# Fitting a nanobody to an N-end rule aminoacyl transferase domain

A site that mixes charged side chains, nonpolar patches and exposed backbone poses a problem of balance: a binder must cover the greasy surface without burying polar groups that have no partner. Here that site belongs to an N-end rule aminoacyl transferase C-terminal domain-containing protein from candidate-phyla bacteria, and the binder is a nanobody. All structures and effects on binding below come from computation, not experiment.

Target sequence: MSYFVTDTKTVDFNDAEITSAYSEGYVLTRLGKGEMNQTRSLRINLSSFEFTSENRRILRKTEKLNFEVIGLPYTDYTWEIHKLGKEYYERKFGEGVMSASKIKDMFNSVEEENMTHTIAYKYDNKNIGYCLIYKNTEIMHYAYPFYNLDLGISNLGMGMMIRAIQYAKNEGLQYIYLGSVVDPESKYKLQFNNLEWFDTDKKNWTNDINELKLLLS

Starting nanobody: QVQLVESGGGSVQAGGSLRLSCAASGRSLSDAAMAWFRQAPGKERENVAVIRPDGVSTYYAESVKGRFTISRDNAKNTVYLQMNSLKPEDTAVYYCAASADPFGARMRPGYVSYWGQGTQVTVSS

The predicted pose of the binder on its target:
């Protein structure tokens, strides 16, 4: 049996403690301020990082996609954002997974929530999606993406993730965390260079992506 | 610190009923998926029921459908398992569980963030 949450802890919500916890395989969760799970965390080492040819192809195919990184609380928030997020999570993961009120709280109730910024995405000058992130001067966690599933735009979700990675590298961050990789559905995250994953058995990072692919089979 | 404490276990004759409670403390778990698991001697822990944050979306193992009902009261930070028409094969330690990642109908043990200590349910024939 594969256990993917191997420890939990509550940290004081400051950048040093959060960065240290991420380096030990912990990730911030939705369950409250400073709440973290230790898991099979995936990250990109951004020093010397380069996109693959497939990454560059997706950038070209989604060239109309633009974004802005905005500190929370989000002053331009409207109910349409939580409607979009609720619809996305229901279609991807099932009924009751993510409430509209939780999405609203993540954007606006910063004292109770862990995410610090949103990436707001536009395609052809129209709002099409968001990603709630934790970001400090050293790391970023691409945590809660959601977008309009009905646009018929090939590779839109990957185009969003690639732009977040580009932003994190341009900001000089050490790592971008792509979340837990526990199911075969996580395999799409494995297409980047410089990947490392947290081995919860060994309590250490490894770059053996072939081993991870076998674990996800 | 988050803690889950089960209560309501005990011994009952086949055909009887029990109601388990799981009180959470340390933090509100209204955003978590909540579940009951059970483990009989020599067997692996199995997911019995799940209730999502919305308090309505549920999952039940086939062996308990129609007999068990999971519910939650977010104001009391408590989850319940009503067990009716109990059978000897329902004998197990029952564990309350909470997950930050409520994806999928069934909760897999690997996604559980917090476990309770368990309560014994014994159903005699």
């Amino acid at each position: 049996m594969s256990y993917f949450v191997t420890d939990t802890k509550t940290v004081d919500f400051n950048d040093a403690e959060i960065t240290s916890a991420y380096s030990e395989g912990y990730v911030l969760t939705r369950l409250g301020k400073g709440e973290m799970n230790q898991t099979r965390s995936l990250r990109i080492n951004l020093s010397s990082f380069e996109f693959t040819s497939e990454n560059r192809r997706i950038l070209r195919k989604t060239e109309k996609l633009n974004f802005e990184v905005i500190g929370l609380p989000y002053t331009d928030y409207t109910w349409e954002i939580h409607k979009l997020g609720k619809e996305y999570y229901e279609r991807k993961f099932g009924e009751g997974v993510m409430s509209a009120s939780k999405i609203k709280d993540m954007f606006n109730s910063v004292e109770e929530e862990n995410m610090t910024h949103t990436i707001a995405y536009k395609y052809d000058n129209k709002n099409i999606g968001y990603c709630l992130i934790y970001k400090n001067t050293e790391i970023m966690h691409y945590a809660y993406p959601f977008y309009n599933l009905d646009l018929g735009i090939s590779n839109l979700g990957m185009g969003m993730m690639i732009r977040a990675i580009q932003y994190a590298k341009n900001e000089g961050l050490q790592y971008i965390y792509l979340g837990s990789v526990v199911d075969p559905e996580s395999k799409y995250k494995l297409q980047f260079n410089n990947l490392e994953w947290f081995d919860t058995d060994k309590k250490n990072w490894t770059n053996d992506i072939n081993e991870l692919k076998l674990l996800l089979s | 610190q988050v803690q889950l404490v089960e209560s309501g276990g005990g011994s009952v004759q086949a055909g009887g009923s029990l109601r388990l409670s799981c009180a959470a403390s340390g933090r509100s778990l209204s955003d978590a998926a909540m579940a009951w698991f059970r483990q009989a001697p020599g067997k692996e822990r199995e997911n019995v029921a799940v209730i999502r944050p919305d308090g309505v979306s549920t999952y039940y193992a086939e062996s308990v459908k129609g007999r068990f009902t999971i519910s939650r009261d977010n104001a009391k930070n408590t989850v319940y398992l009503q067990m009716n028409s109990l059978k000897p094969e329902d004998t197990a330690v029952y564990y309350c569980a909470a997950s930050a990642d409520p994806f999928g109908a069934r909760m897999r043990p690997g996604y559980v963030s917090y476990w309770g200590q368990g309560t014994q349910v014994t159903v005699s024939s």

Numbering runs sequentially along each chain, not by an antibody scheme. Each candidate is built on, and compared with, the working design, the best so far. Substitutions are always in the binder.

## 1. P109->R/Y111->L

In CDR3, P109 rests on target M1 and Y3, while Y111 lies against target V182 and hydrogen-bonds to D183. If both substitutions are applied, predicted binding goes up, and this becomes the working design.

R109 keeps contact with target Y3, and L111 meets F4. Leucine may suit this nonpolar stretch well enough to offset the lost hydrogen bond, though either substitution could be responsible.

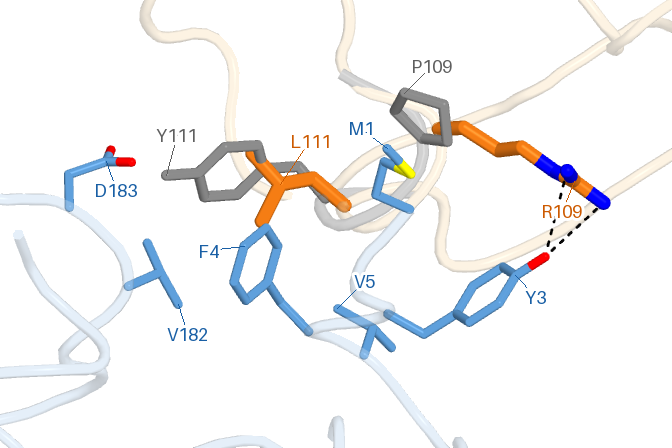
P109->R/Y111->L near target M1, Y3, F4, V182 and D183, with old side chains gray, new ones orange and target residues blue. Only one of the repeated predictions is pictured each time, with dashes for its possible hydrogen bonds; the text follows the consensus of the predictions, so the two can differ.

## 2. A100->G/S113->F

In CDR3, A100 sits against target T29 and L31, and S113 hydrogen-bonds to target N37. Carrying both substitutions, the binder is predicted to bind far worse than the working design.

No reliable pose emerges. Glycine removes a packing methyl and phenylalanine replaces a small hydroxyl with a bulky ring, so either could unsettle the interface.

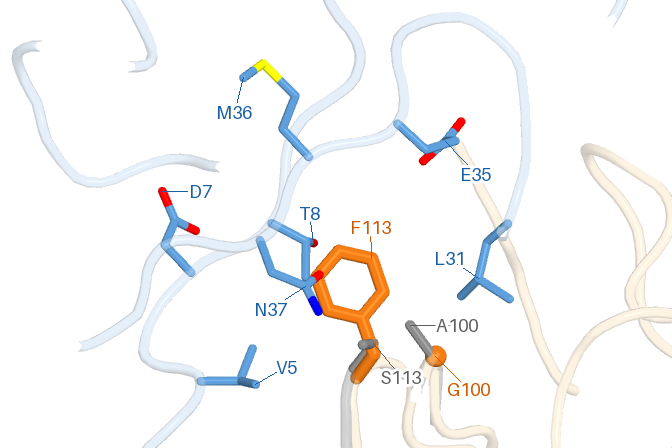
A100->G/S113->F laid onto the earlier pose, near target L31, E35 and N37.

## 3. P102->D

P102 in CDR3 nestles against target R30 and V97. Predicted affinity following this substitution falls sharply.

The complex cannot be placed with confidence. Although aspartate might pair with target R30, losing proline's rigidity and putting charge beside V97 probably cost more.

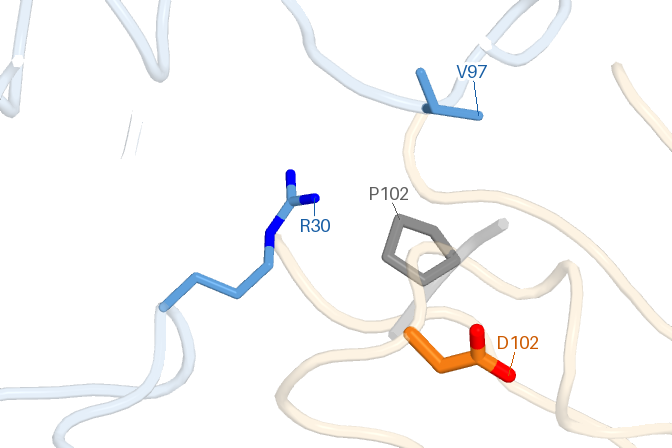
P102->D laid onto the earlier pose, beside target R30 and V97.

## 4. S30->K/R52->M

S30 in CDR1 has no steady partner. R52 in CDR2 hydrogen-bonds to the backbone of target E95 and lies over G96 and V97. Upon substitution, the complex is predicted to form more readily, and both changes are kept.

K30 grazes target D105, and M52 still covers G96 and V97. Binder S57 now meets target E95, and binder A100 gains a backbone hydrogen bond to target R30. Methionine may preserve the packing without the cost of burying a charge, while lysine may add some attraction.

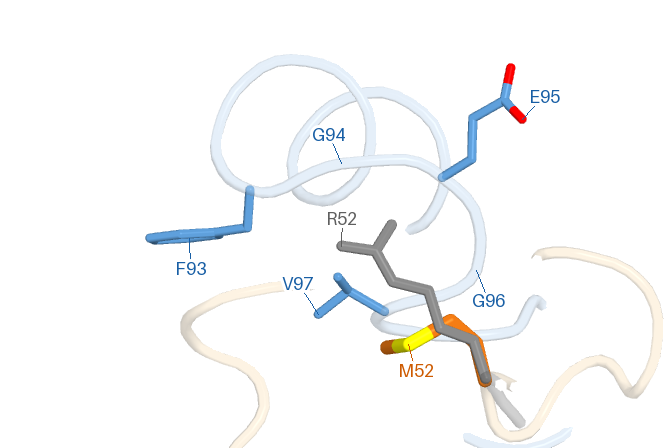
R52->M beside the target segment from F93 to V97.

## 5. A100->S/L111->M

A100 contacts target T29, L31 and R30, while L111 now only brushes target Y3, V5 and V182. The binder bearing this pair underperforms the working design in the prediction.

S100 keeps the packing and hydrogen-bonds to target N37, but the backbone bond to R30 is gone. M111 reaches target S2. The new bond may not repay placing a hydroxyl beside target L31, though methionine could also be at fault.

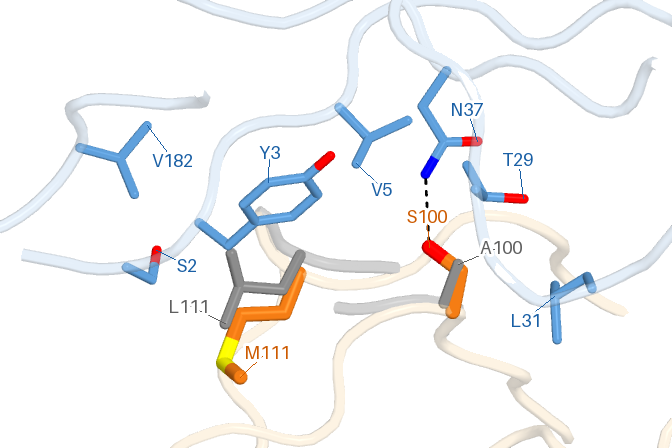
A100->S/L111->M near target S2, T29, L31 and N37.

## 6. L111->F/Y114->Q

L111 touches the target lightly, whereas Y114, also in CDR3, leans on target T8 and hydrogen-bonds to E35. If both are replaced, predicted binding drops steeply.

F111 meets target F4, but Q114 scarcely reaches T8 and has no bond to E35. Binder R27 shifts from target G32 to L31, and binder A100 loses its backbone bond. Losing the tyrosine is a plausible cause, though not isolated here.

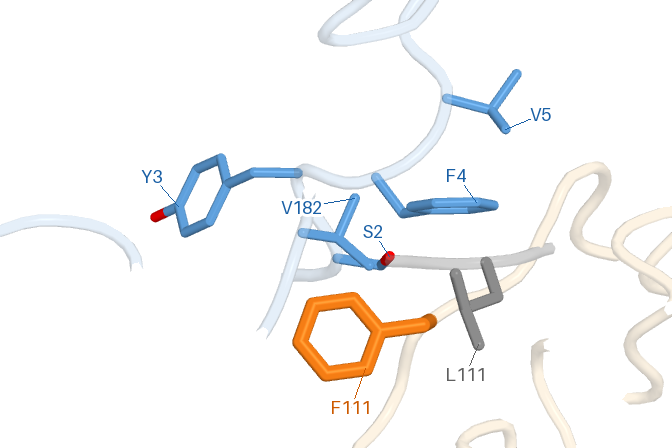
L111->F near target Y3, F4, V5 and V182.

## 7. D31->S/D54->Q

D31 in CDR1 forms a salt bridge with target K102 and a backbone hydrogen bond to R30, though it lies near the like-charged target E113. D54 in CDR2 touches target G96. Carrying these substitutions, the binder is expected to bind much more weakly.

S31 keeps the backbone bond but cannot form the salt bridge. Q54 adds a backbone bond to target G96 and contact with S99, while binder M52 leaves target V97. The lost charge pair may outweigh these additions.

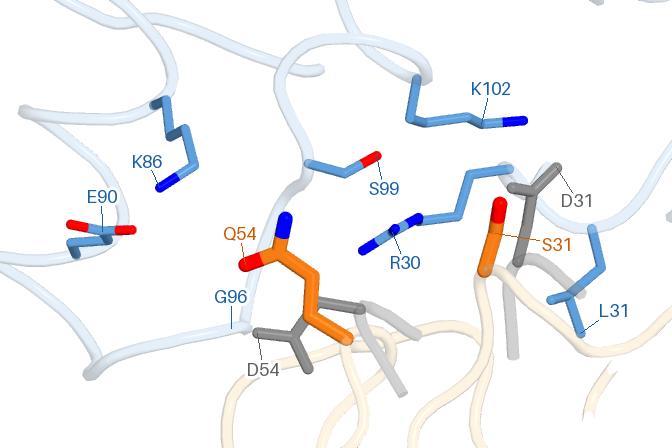
D31->S/D54->Q near target R30, G96, S99 and K102.

## 8. Y59->F/L111->R

Y59 in CDR2 hydrogen-bonds to the backbone of target E95, and L111 skims target Y3, V5 and V182. Computed affinity decreases relative to the working design.

F59, lacking the hydroxyl, has no steady contact, while R111 forms a salt bridge with target D183. An exposed ion pair competes with water and may not make up for the lost bond.

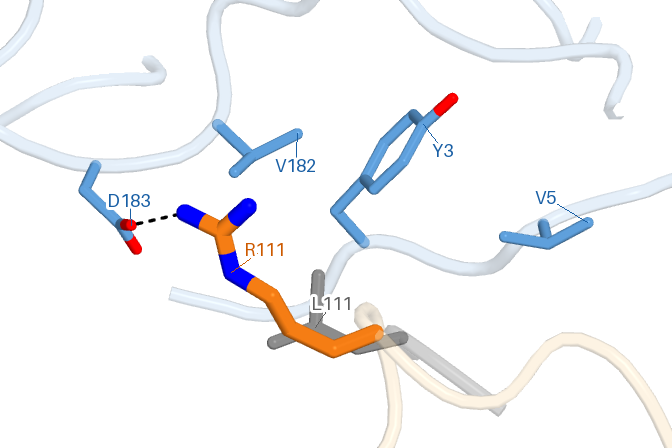
L111->R near target Y3, V5, V182 and D183.

## 9. L111->Y/Y114->L

This candidate restores tyrosine at the lightly engaged position 111 and removes the one contacting target T8 and E35. Upon this exchange, the complex is predicted to form less readily.

Y111 covers target F4, V5 and V182 and hydrogen-bonds to S180, but L114 hardly touches T8, and binder R27 leaves target G32. Richer contact at 111 apparently cannot replace what Y114 provides.

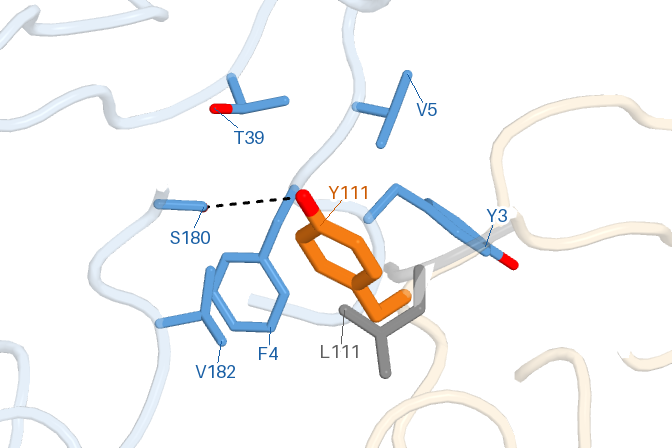
L111->Y among target F4, V5, S180 and V182.

## 10. A32->I/S57->Y

A32 in CDR1 just reaches target L31, and S57 in CDR2 rests on target E95. The binder bearing both larger residues is predicted to fall far behind the working design.

No trustworthy pose is found. Crowding at either position is possible, but there are no contacts to confirm it.

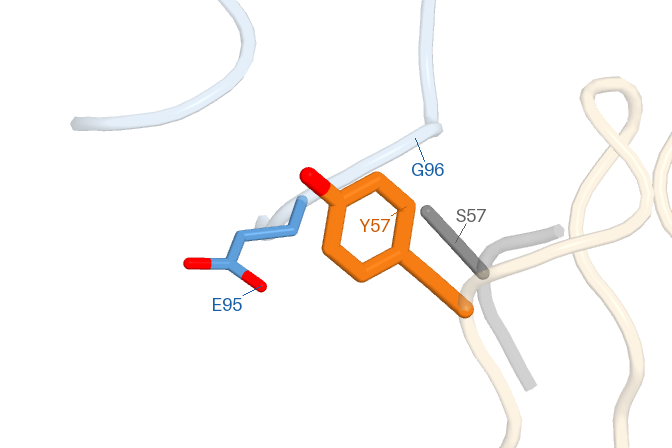
S57->Y beside target E95 and G96.

## 11. F103->R

F103 in CDR3 packs against target F93. If it becomes arginine, predicted binding rises, and the substitution is carried forward.

R103 lies against target V182, while binder A100 loses its backbone bond to target R30. Arginine's long chain may pack while leaving its charge near the polar surface around target D183. No salt bridge appears, so the contacts explain the gain only partly.

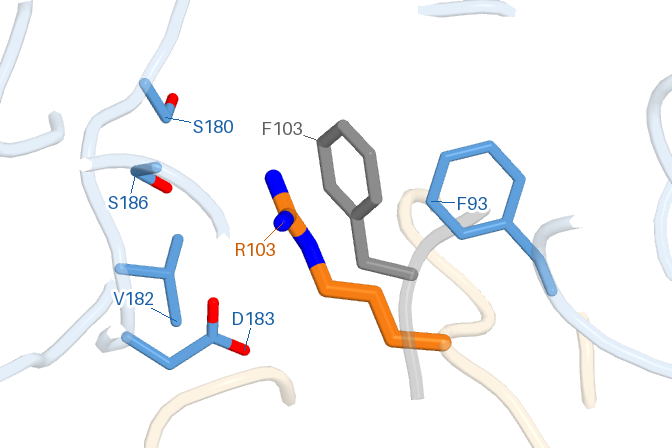
F103->R near target F93, S180, V182 and D183.

## 12. G104->F/M107->L

In CDR3, G104 makes a backbone hydrogen bond with target F93, and M107 has no steady partner. Carrying both substitutions, the binder is predicted to bind better and becomes the working design.

F104 makes no lasting contact, while L107 settles against target D183. Binder A32 and P53 now pack on target L31 and V97, respectively, and binder A100 regains its backbone bond. Binder P102, G110 and L111 lose contacts with target R30, V5 and Y3, respectively. These scattered changes suggest that the loop is reseated.

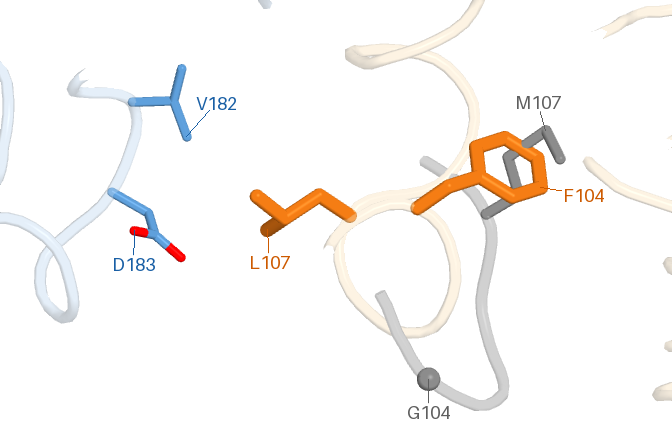
G104->F/M107->L near target V182 and D183, with the old binder laid onto the new pose.

## 13. A32->S/G110->Y

A32 rests on target L31, and G110 in CDR3 pairs backbone to backbone with target F4. Predicted affinity following these substitutions decreases.

Y110 keeps that bond and spreads over target M1 through F4, but S32 barely reaches L31 and binder P102 loses target Y89. Weaker nonpolar packing or strain from replacing glycine may cancel the added surface.

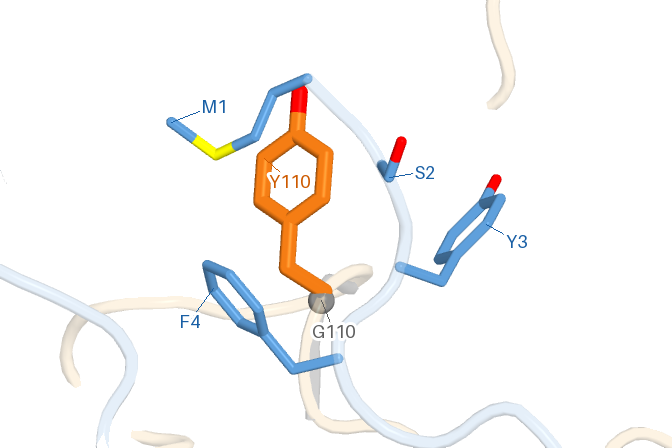
G110->Y beside target M1, S2, Y3 and F4.

## 14. A105->V/Y114->A

A105 in CDR3 grazes target F93 and V97, while Y114 engages target T8 and E35. Upon substitution, the modelled complex forms less readily.

V105 packs no more closely, and A114 loses both partners. Binder R106 gains a salt bridge to target E185, but binder A32, P53 and D54 lose their packing. This again suggests that Y114 matters.

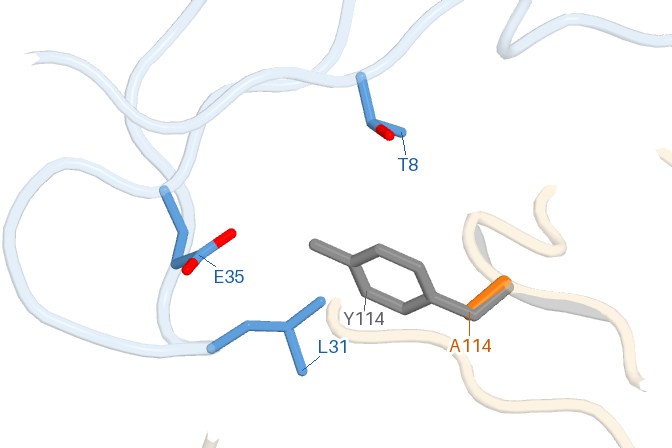
Y114->A near target T8, L31 and E35.

## 15. D31->E/G110->M

D31 engages target K102 and R30, and G110 bonds to the backbone of target F4. The binder bearing this pair is expected to underperform the working design.

M110 retains its backbone bond. E31 hydrogen-bonds to target S99 and still touches K102, but loses both the salt bridge and the bond to R30. Charge alone seems insufficient at 31, although replacing the glycine may also contribute.

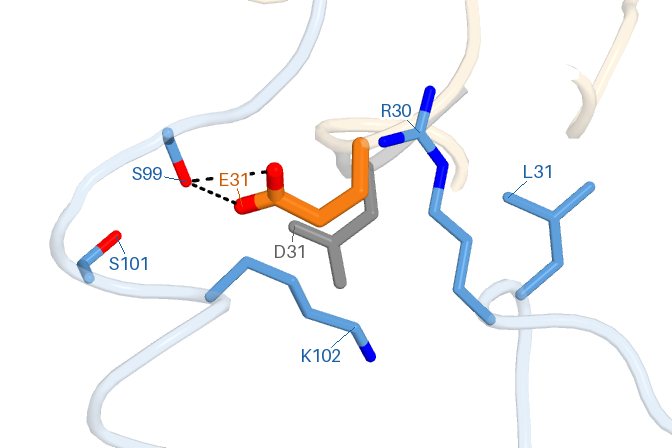
D31->E near target R30, S99 and K102.

## What the predictions favor

Candidate 12 is the best overall, with a confidently modelled interface and predicted binding far better than at the start. It carries S30->K/R52->M/F103->R/G104->F/M107->L/P109->R/Y111->L.

Final nanobody: QVQLVESGGGSVQAGGSLRLSCAASGRSLKDAAMAWFRQAPGKERENVAVIMPDGVSTYYAESVKGRFTISRDNAKNTVYLQMNSLKPEDTAVYYCAASADPRFARLRRGLVSYWGQGTQVTVSS

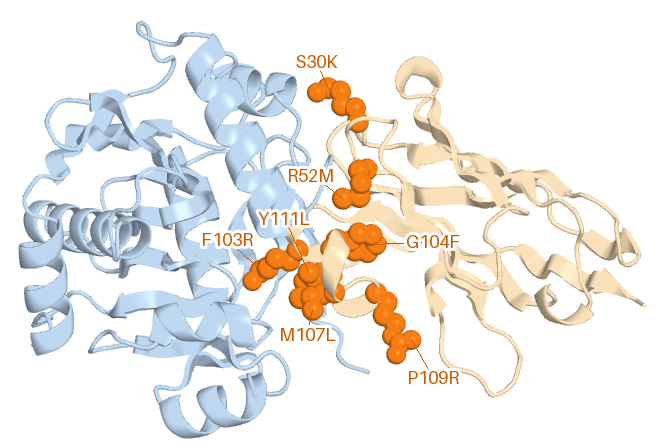
The final complex, with the target pale blue, the binder pale orange and side chains that differ from the start as orange spheres.

The predictions favor a CDR1 that complements the target's charges: binder R27 pairs with target E35, K30 with D105, and the short acidic D31 with K102. Nearby, they favor binder Y114 against target T8 and E35, and the small hydroxyl of S113 facing target N37.

Nonpolar side chains suit the hydrophobic patches: binder A32 and A100 at target L31, M52 and P53 at target V97, and P102 against target Y89, F93 and V97. Binder G110 and L111 meet target F4 through backbone pairing and packing, respectively. Arginine is favored over phenylalanine at binder 103, where it finally packs on target F93 and bonds to the S180 backbone, despite the like-charged K189 nearby. Binder R106 and L107 engage target D183.

The predictions argue against aspartate at binder 102 and against replacing D31 or Y114. They also caution against bulk at 32, 57, 110 or 113 and against changing A100. Only the substitutions at 102 and 103 are tested alone, so the other preferences are inferences. Throughout, a new contact is a poor guide to predicted binding when an established one is lost along the way.